# Reshaping a minibinder against a Dialister invisus HD-GYP protein

The binder covers a mostly helical surface of an HD-GYP domain-containing protein from Dialister invisus. This surface combines hydrophobic side chains with arginines and a short stretch of loop.

Target sequence: MYPTSIFQSAELSIDDKNKLNMVINHLLFLMRIKSVSLYEHSQRVSNLAAATAIYMRLTANEITLIRNAGLLHDVGLICVPNHVLTNYPYVSKRDIQVYKRHPDLGANILESCPGMEDLIPLIRFHHERWDGTGYPKHLKKINIPLGPELLRWLLTMTMLFFLRPTLNIKTGRKFPVPSSADPESFSIPM

Starting binder, 66 residues: MREEREEREVEIYMRYQDKLVRLIPKYVKALLETPGGGEEEQLKLLIKFLREIREVEKEIEKELKK

Co-folded model of the target and the binder:
């Protein structure tokens, strides 16, 4: 004898889940139109975050939330002019202000989309910090809370791998290693 | 004088960003209101959205040249 009410709740959740996935896929499409590198970076962060959440044996809902946060963490970069996006961090101090708005812009985009409430804090909070690369301090906080702190931790690990100067590879100057967390220290390294 | 020009350009870009923040959810909401809609209807919505973005870009380009 199976409870019918549980089955009905799952059906309603399925419809809302489909709408959520539709919104996410359209946002990802816009991110890819903006920049293939942005889209690919977001995919890598999402995959790393989800794999870590699975390893930590988080619930399916928590894994899905972290995966979606990884996918959309940079969605606000759609709103950054291309010359700023492609030249960051080697842009004027004022253009850095335009770039740094993307965590708030991303959160504001999601606030106007249905079903995104749980993602908003992950997007707004983590991006503002990780552009600053405060890795050692966050790694010392061992008690990582679920959601926002896990995403920050996973972004830290991603930046750590990216910031390591080419382990066994010559300096492939495609993307210079950011030497500081503060773009305002950007005083003409070129 | 160059510093004043750069500050004005940042303000112009920030207005551009504010307009996009409103346009993107408008497009997403239109897609949600097209339940299982055919690919033609979704393409029309995309084209309309891209046109609106382009009009904002033209406005910003004009302001930057002043």

The binder's first helix makes most of the contacts. Its early turns meet target Arg94, Val98 and Arg101, its middle crosses Cys79, Leu105 and Ile109, and its later turns reach Val23, His26 and Leu30. The second helix touches target Phe29 and Leu30.

Every structure and binding effect described here is computed, with no measurement behind it. Each step makes changes to the parent sequence, meaning the best design so far, and is judged against it.

## Step 1: Glu3→Lys and Leu31→Phe

With Glu3→Lys and Leu31→Phe, the design is about as good a predicted binder as the parent sequence, which stays in place. Glu3 only grazes target Arg94, and lysine finds no lasting partner. Phenylalanine rests against target His26 just as leucine does, so the interface gains and loses little.

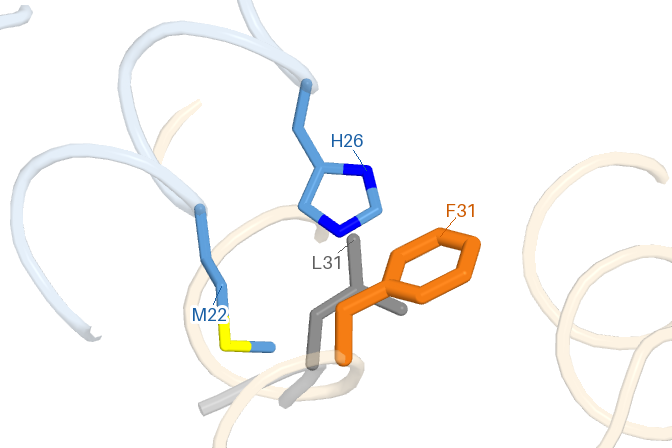
Leu31→Phe beside target Met22 and His26, with the old side chain gray, the new one orange and target residues blue. In every panel, a dashed line is a polar contact in that particular model; the text counts only contacts that most of the models share.

## Step 2: Asp18→Ser and Val28→Phe

Asp18→Ser with Val28→Phe gives a much poorer predicted binder, and both are dropped. In the parent sequence, Asp18 forms a salt bridge with target Arg101, while Val28 fits against target Val23 and Cys113. The variant has no reliable placement. Lost charge pairing or crowding by the ring could be responsible.

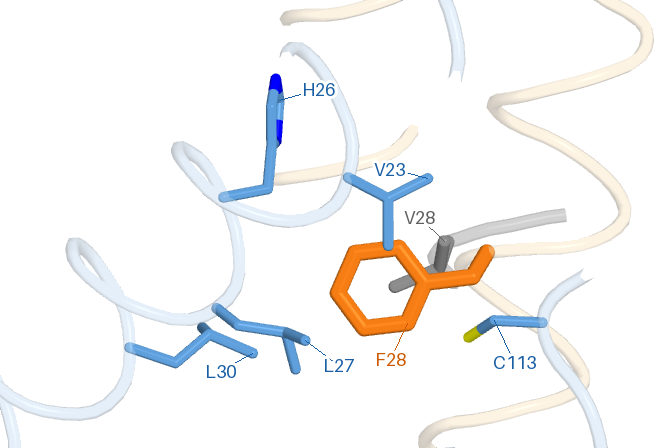
Val28→Phe among target Val23, His26, Leu27, Leu30 and Cys113.

## Step 3: Ile24→Thr

The single change Ile24→Thr makes a far poorer predicted binder and is set aside. Isoleucine sits against a hydrophobic cluster of target Leu30, Ile78 and Ile109. Threonine is smaller and brings a hydroxyl to that greasy surface, which may explain why this complex cannot be modelled with confidence.

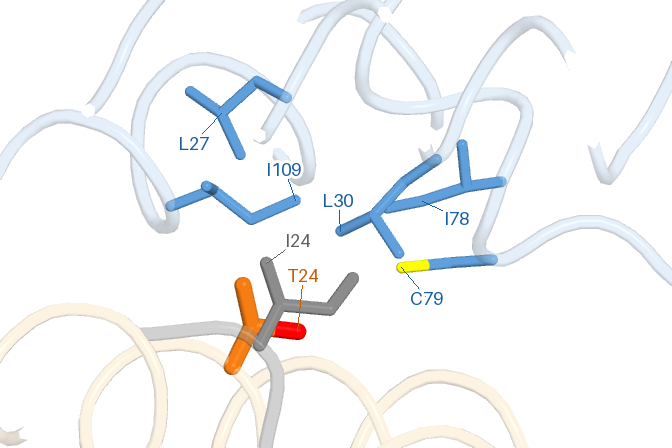
Ile24→Thr near target Leu30, Ile78 and Ile109.

## Step 4: Gln17→Met and Leu32→Tyr

Combining Gln17→Met with Leu32→Tyr yields a poorer predicted binder, so the parent sequence stands. Gln17 hydrogen-bonds to target Arg101 and to the backbone of target Cys79 and Val98. Methionine lies in the same area but cannot reproduce that network. Tyr32 adds a hydrogen bond to target Asp16, yet the binder shifts, and Val10 and Tyr13 both leave target Val98. The new contacts apparently fail to repay these losses.

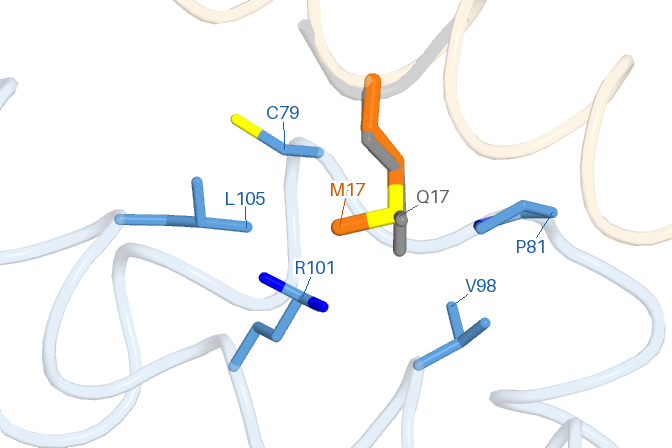
Gln17→Met near target Cys79, Val98 and Arg101, with the old binder laid onto the new pose.

## Step 5: Gln17→Tyr

Gln17→Tyr alone produces a much poorer predicted binder and is discarded. No dependable pose emerges. Tyrosine can form hydrogen bonds, but its hydroxyl sits at the end of a rigid ring, probably out of register with the partners that glutamine's amide reaches.

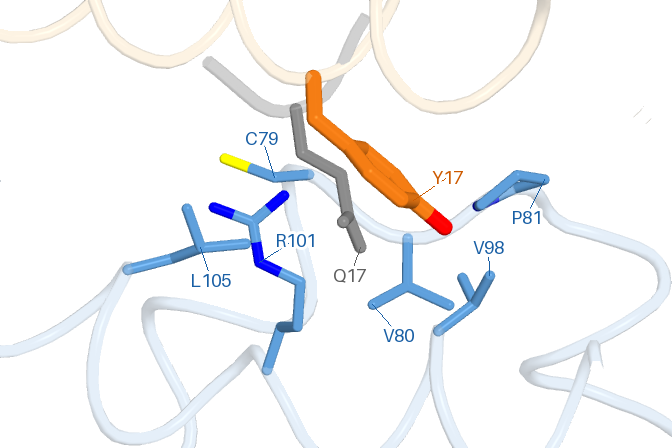
Gln17→Tyr among target Cys79, Val98, Arg101 and Leu105.

## Step 6: Tyr13→Ala and Leu32→Val

The variant carrying Tyr13→Ala and Leu32→Val is a poorer predicted binder, and neither change is kept. Tyr13 covers target Pro81, His83 and Val98, of which alanine retains only Val98. Leu32 nestles against target Met22, Val23 and Pro114, whereas valine hardly reaches the surface. Gln17 also loses its bond to the target's Cys79 backbone. Shortening these side chains probably loosens the helix at both ends.

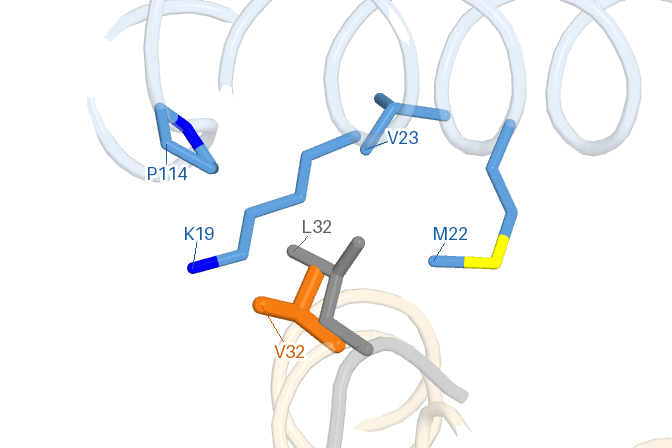
Leu32→Val facing target Lys19, Met22, Val23 and Pro114.

## Step 7: Met14→Phe

Met14→Phe gives a better predicted binder, which becomes the parent sequence. Methionine lies against target Gln97 and Arg101, while phenylalanine lies against Val98 and Arg101, preserving the backbone hydrogen bond to that arginine. Binder Val10 gives up its contact with target Val98. A flat ring may cover the valine and the long arginine side chain more effectively than a flexible methionine.

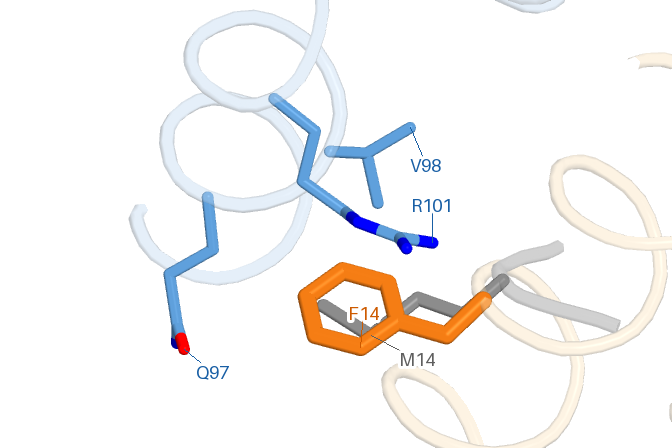
Met14→Phe beside target Gln97, Val98 and Arg101.

## Step 8: Gln17→Trp and Lys29→Ser

Together, Gln17→Trp and Lys29→Ser make a far poorer predicted binder and go no further. The binder's position on the target becomes uncertain. Lys29 only brushes target Ser112 in the parent sequence, so suspicion falls on the replacement of the well-connected Gln17.

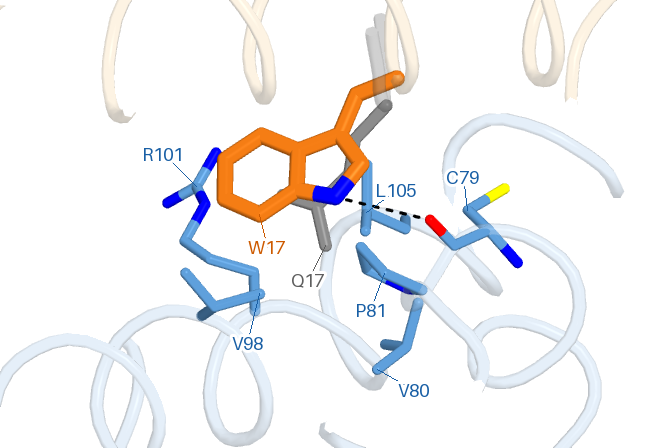
Gln17→Trp near target Cys79, Pro81, Val98 and Arg101.

## Step 9: Gln17→Trp

On its own, Gln17→Trp is also a much poorer predicted binder and is rejected. Again there is no trustworthy pose, showing that tryptophan suffices for the decline. Its bulky indole presumably cannot match the amide's fit between the target's Cys79 backbone and Arg101.

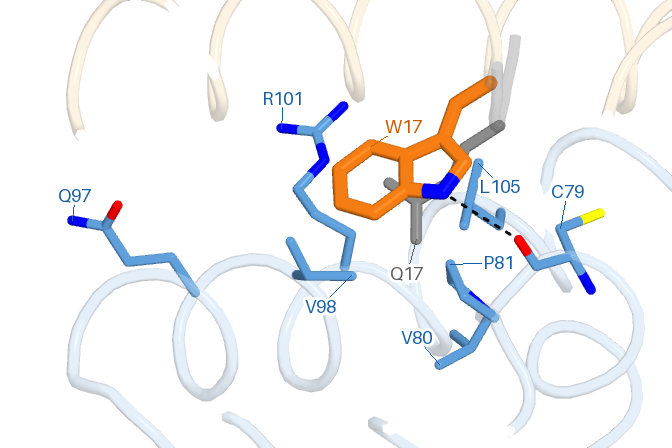
Gln17→Trp among target Cys79, Gln97, Val98, Arg101 and Leu105.

## Step 10: Phe14→Met and Leu20→Met

A poorer predicted binder results from Phe14→Met with Leu20→Met, leaving the parent sequence unchanged. Position 14 trades target Val98 back for Gln97, and position 20 touches target Cys79 with either side chain. Binder Leu46 loses contact with target Ile33. Undoing step 7 could account for the result, so the effect of Met20 remains unclear.

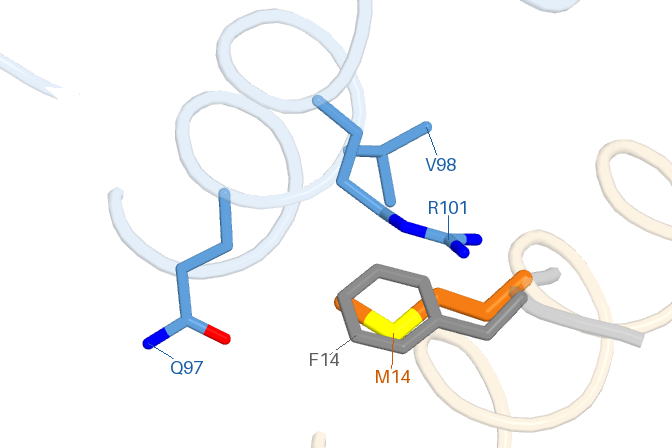
Phe14→Met next to target Gln97, Val98 and Arg101.

## Step 11: Gln17→Arg and Val21→Leu

Gln17→Arg plus Val21→Leu is a far poorer predicted binder, and the pair is abandoned. The modelled placement is unreliable. Arginine would put a positive charge beside target Arg101, and leucine would add bulk where valine meets target Leu105, Asn108 and Ile109. Either could disturb the fit.

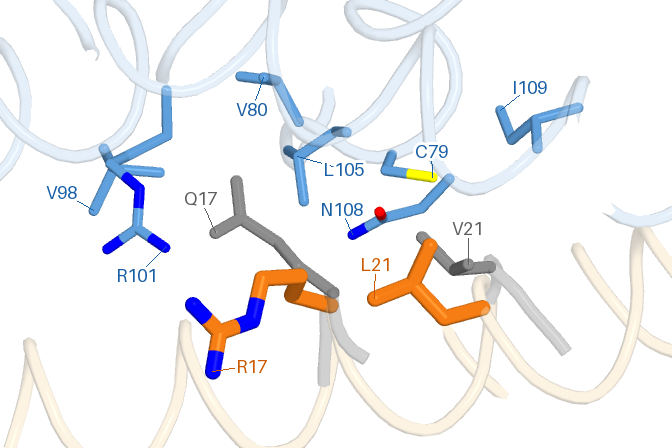
Gln17→Arg and Val21→Leu with target Cys79, Arg101, Leu105, Asn108 and Ile109.

## Step 12: Phe14→Asn and Val28→Ile

Phe14→Asn and Val28→Ile leave the design a comparable predicted binder, and the parent sequence is retained. Asparagine loses target Val98 but adds a side-chain hydrogen bond to Arg101. Isoleucine keeps valine's contacts with target Val23 and His26 and also reaches Leu27. These gains may offset the missing ring, suggesting that position 14 need not be aromatic.

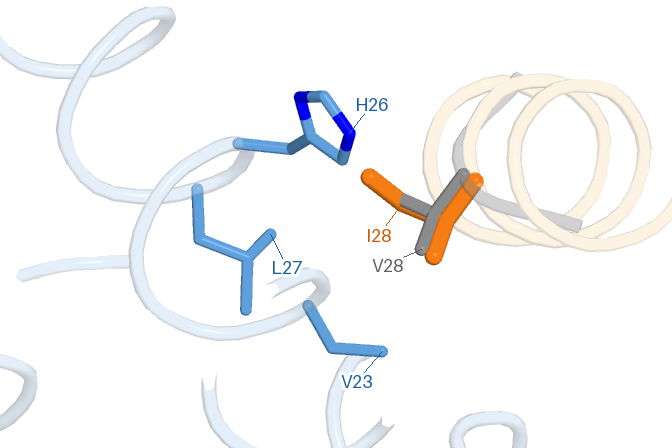
Val28→Ile against target Val23, His26 and Leu27.

## Step 13: Ile24→Thr and Pro25→Ser

Pairing Ile24→Thr with Pro25→Ser creates a better predicted binder, and both changes enter the parent sequence. Threonine keeps target Ile109 but lets go of Leu30 and Ile78. Where proline leans on target Ile109 and Ser112, serine hydrogen-bonds to the Ile109 backbone. Binder Tyr27 gains a hydrogen bond to target His26, and binder Phe14 reaches target Gln97.

Thr24 fares very differently in step 3, where Pro25 and Met14 are present. Removing a mid-helix proline may let the helix settle in a way that accommodates threonine. Ser25 is never tried alone, however, so the gain belongs to the pair.

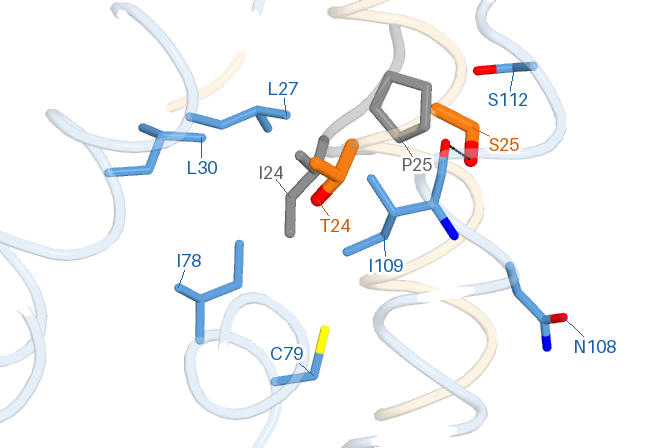
Ile24→Thr and Pro25→Ser near target Leu30, Ile78, Ile109 and Ser112.

## Step 14: Gln17→Ile

With Gln17→Ile, the design is a much poorer predicted binder, so glutamine stays. Isoleucine still touches target Cys79 and Leu105, but the amide's hydrogen bonds vanish, as does binder Phe14's backbone bond to target Arg101. Hydrophobic contact alone appears unable to replace the polar network.

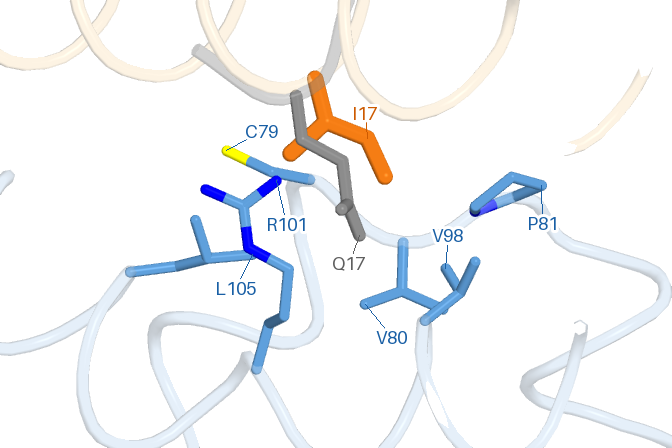
Gln17→Ile among target Cys79, Val98, Arg101 and Leu105.

## Step 15: Asp18→Tyr and Gln42→Tyr

Introducing Asp18→Tyr and Gln42→Tyr makes a poorer predicted binder, and neither is carried forward. Tyr18 lies against target Arg101 and hydrogen-bonds to it, but lacks aspartate's charge. On the second helix, Tyr42 keeps target Met22 while losing glutamine's hydrogen bond to His26. Each ring displaces a polar pairing, and either loss may matter.

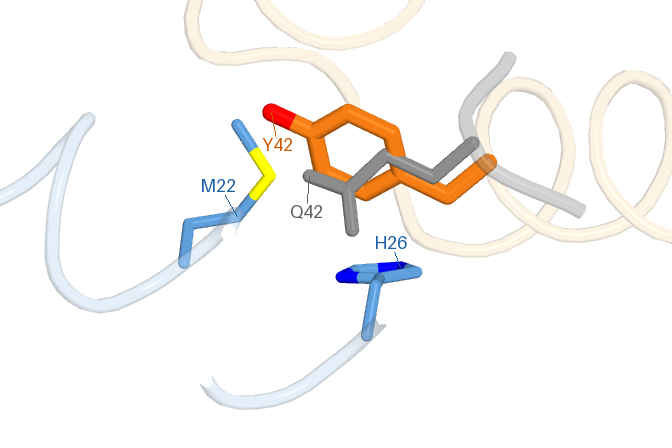
Gln42→Tyr beside target Met22 and His26.

## Step 16: Leu32→Glu and Leu46→Phe

The design with Leu32→Glu and Leu46→Phe is a poorer predicted binder and is not adopted. Leu32 contacts target Lys19, Val23 and Cys113, with a backbone hydrogen bond to the lysine. Glutamate keeps only Val23 and forms no salt bridge. Phe46 adds target Ile33 to its contact with Phe29, but binder Gln42 loses its bond to target His26. The extra packing seemingly does not compensate.

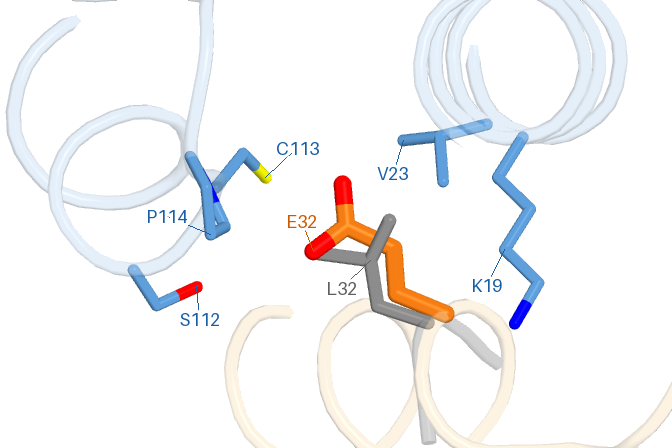
Leu32→Glu near target Lys19, Val23 and Cys113.

## What this target wants from a binder

The best design carries Met14→Phe, Ile24→Thr and Pro25→Ser. It is a far better predicted binder than the starting design, and its interface is modelled with confidence.

Final sequence: MREEREEREVEIYFRYQDKLVRLTSKYVKALLETPGGGEEEQLKLLIKFLREIREVEKEIEKELKK

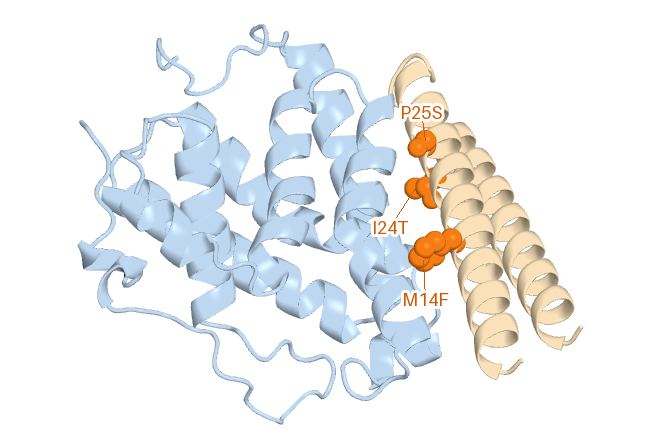
The whole final complex, with the target pale blue, the binder pale orange and side chains that differ from the start as orange spheres.

Above all, the predictions favor glutamine at binder position 17, where a compact amide links target Arg101 and the backbone of Cys79 and Val98. Every variant replacing it fares worse, whether the substitute is aromatic, aliphatic or positively charged. Around the same arginine, they favor the binder's negatively charged Asp18, and phenylalanine over methionine at position 14, although asparagine is tolerated there alongside Ile28.

Further along the helix, the predictions favor Thr24 and Ser25 together against target Ile109. Binder Val21 and Val28 supply compact hydrophobic contacts, Tyr13 and Leu32 reach the outer parts of the site, and Tyr27 and Gln42 hydrogen-bond to target His26. Evidence at these positions is less direct, coming from paired changes or modelled contacts alone.

The changes to avoid, by these predictions, are replacing Gln17, introducing Thr24 alone into the starting sequence, shortening Tyr13 and Leu32 together, and trading polar pairings for bulky rings at positions 18 and 42 together.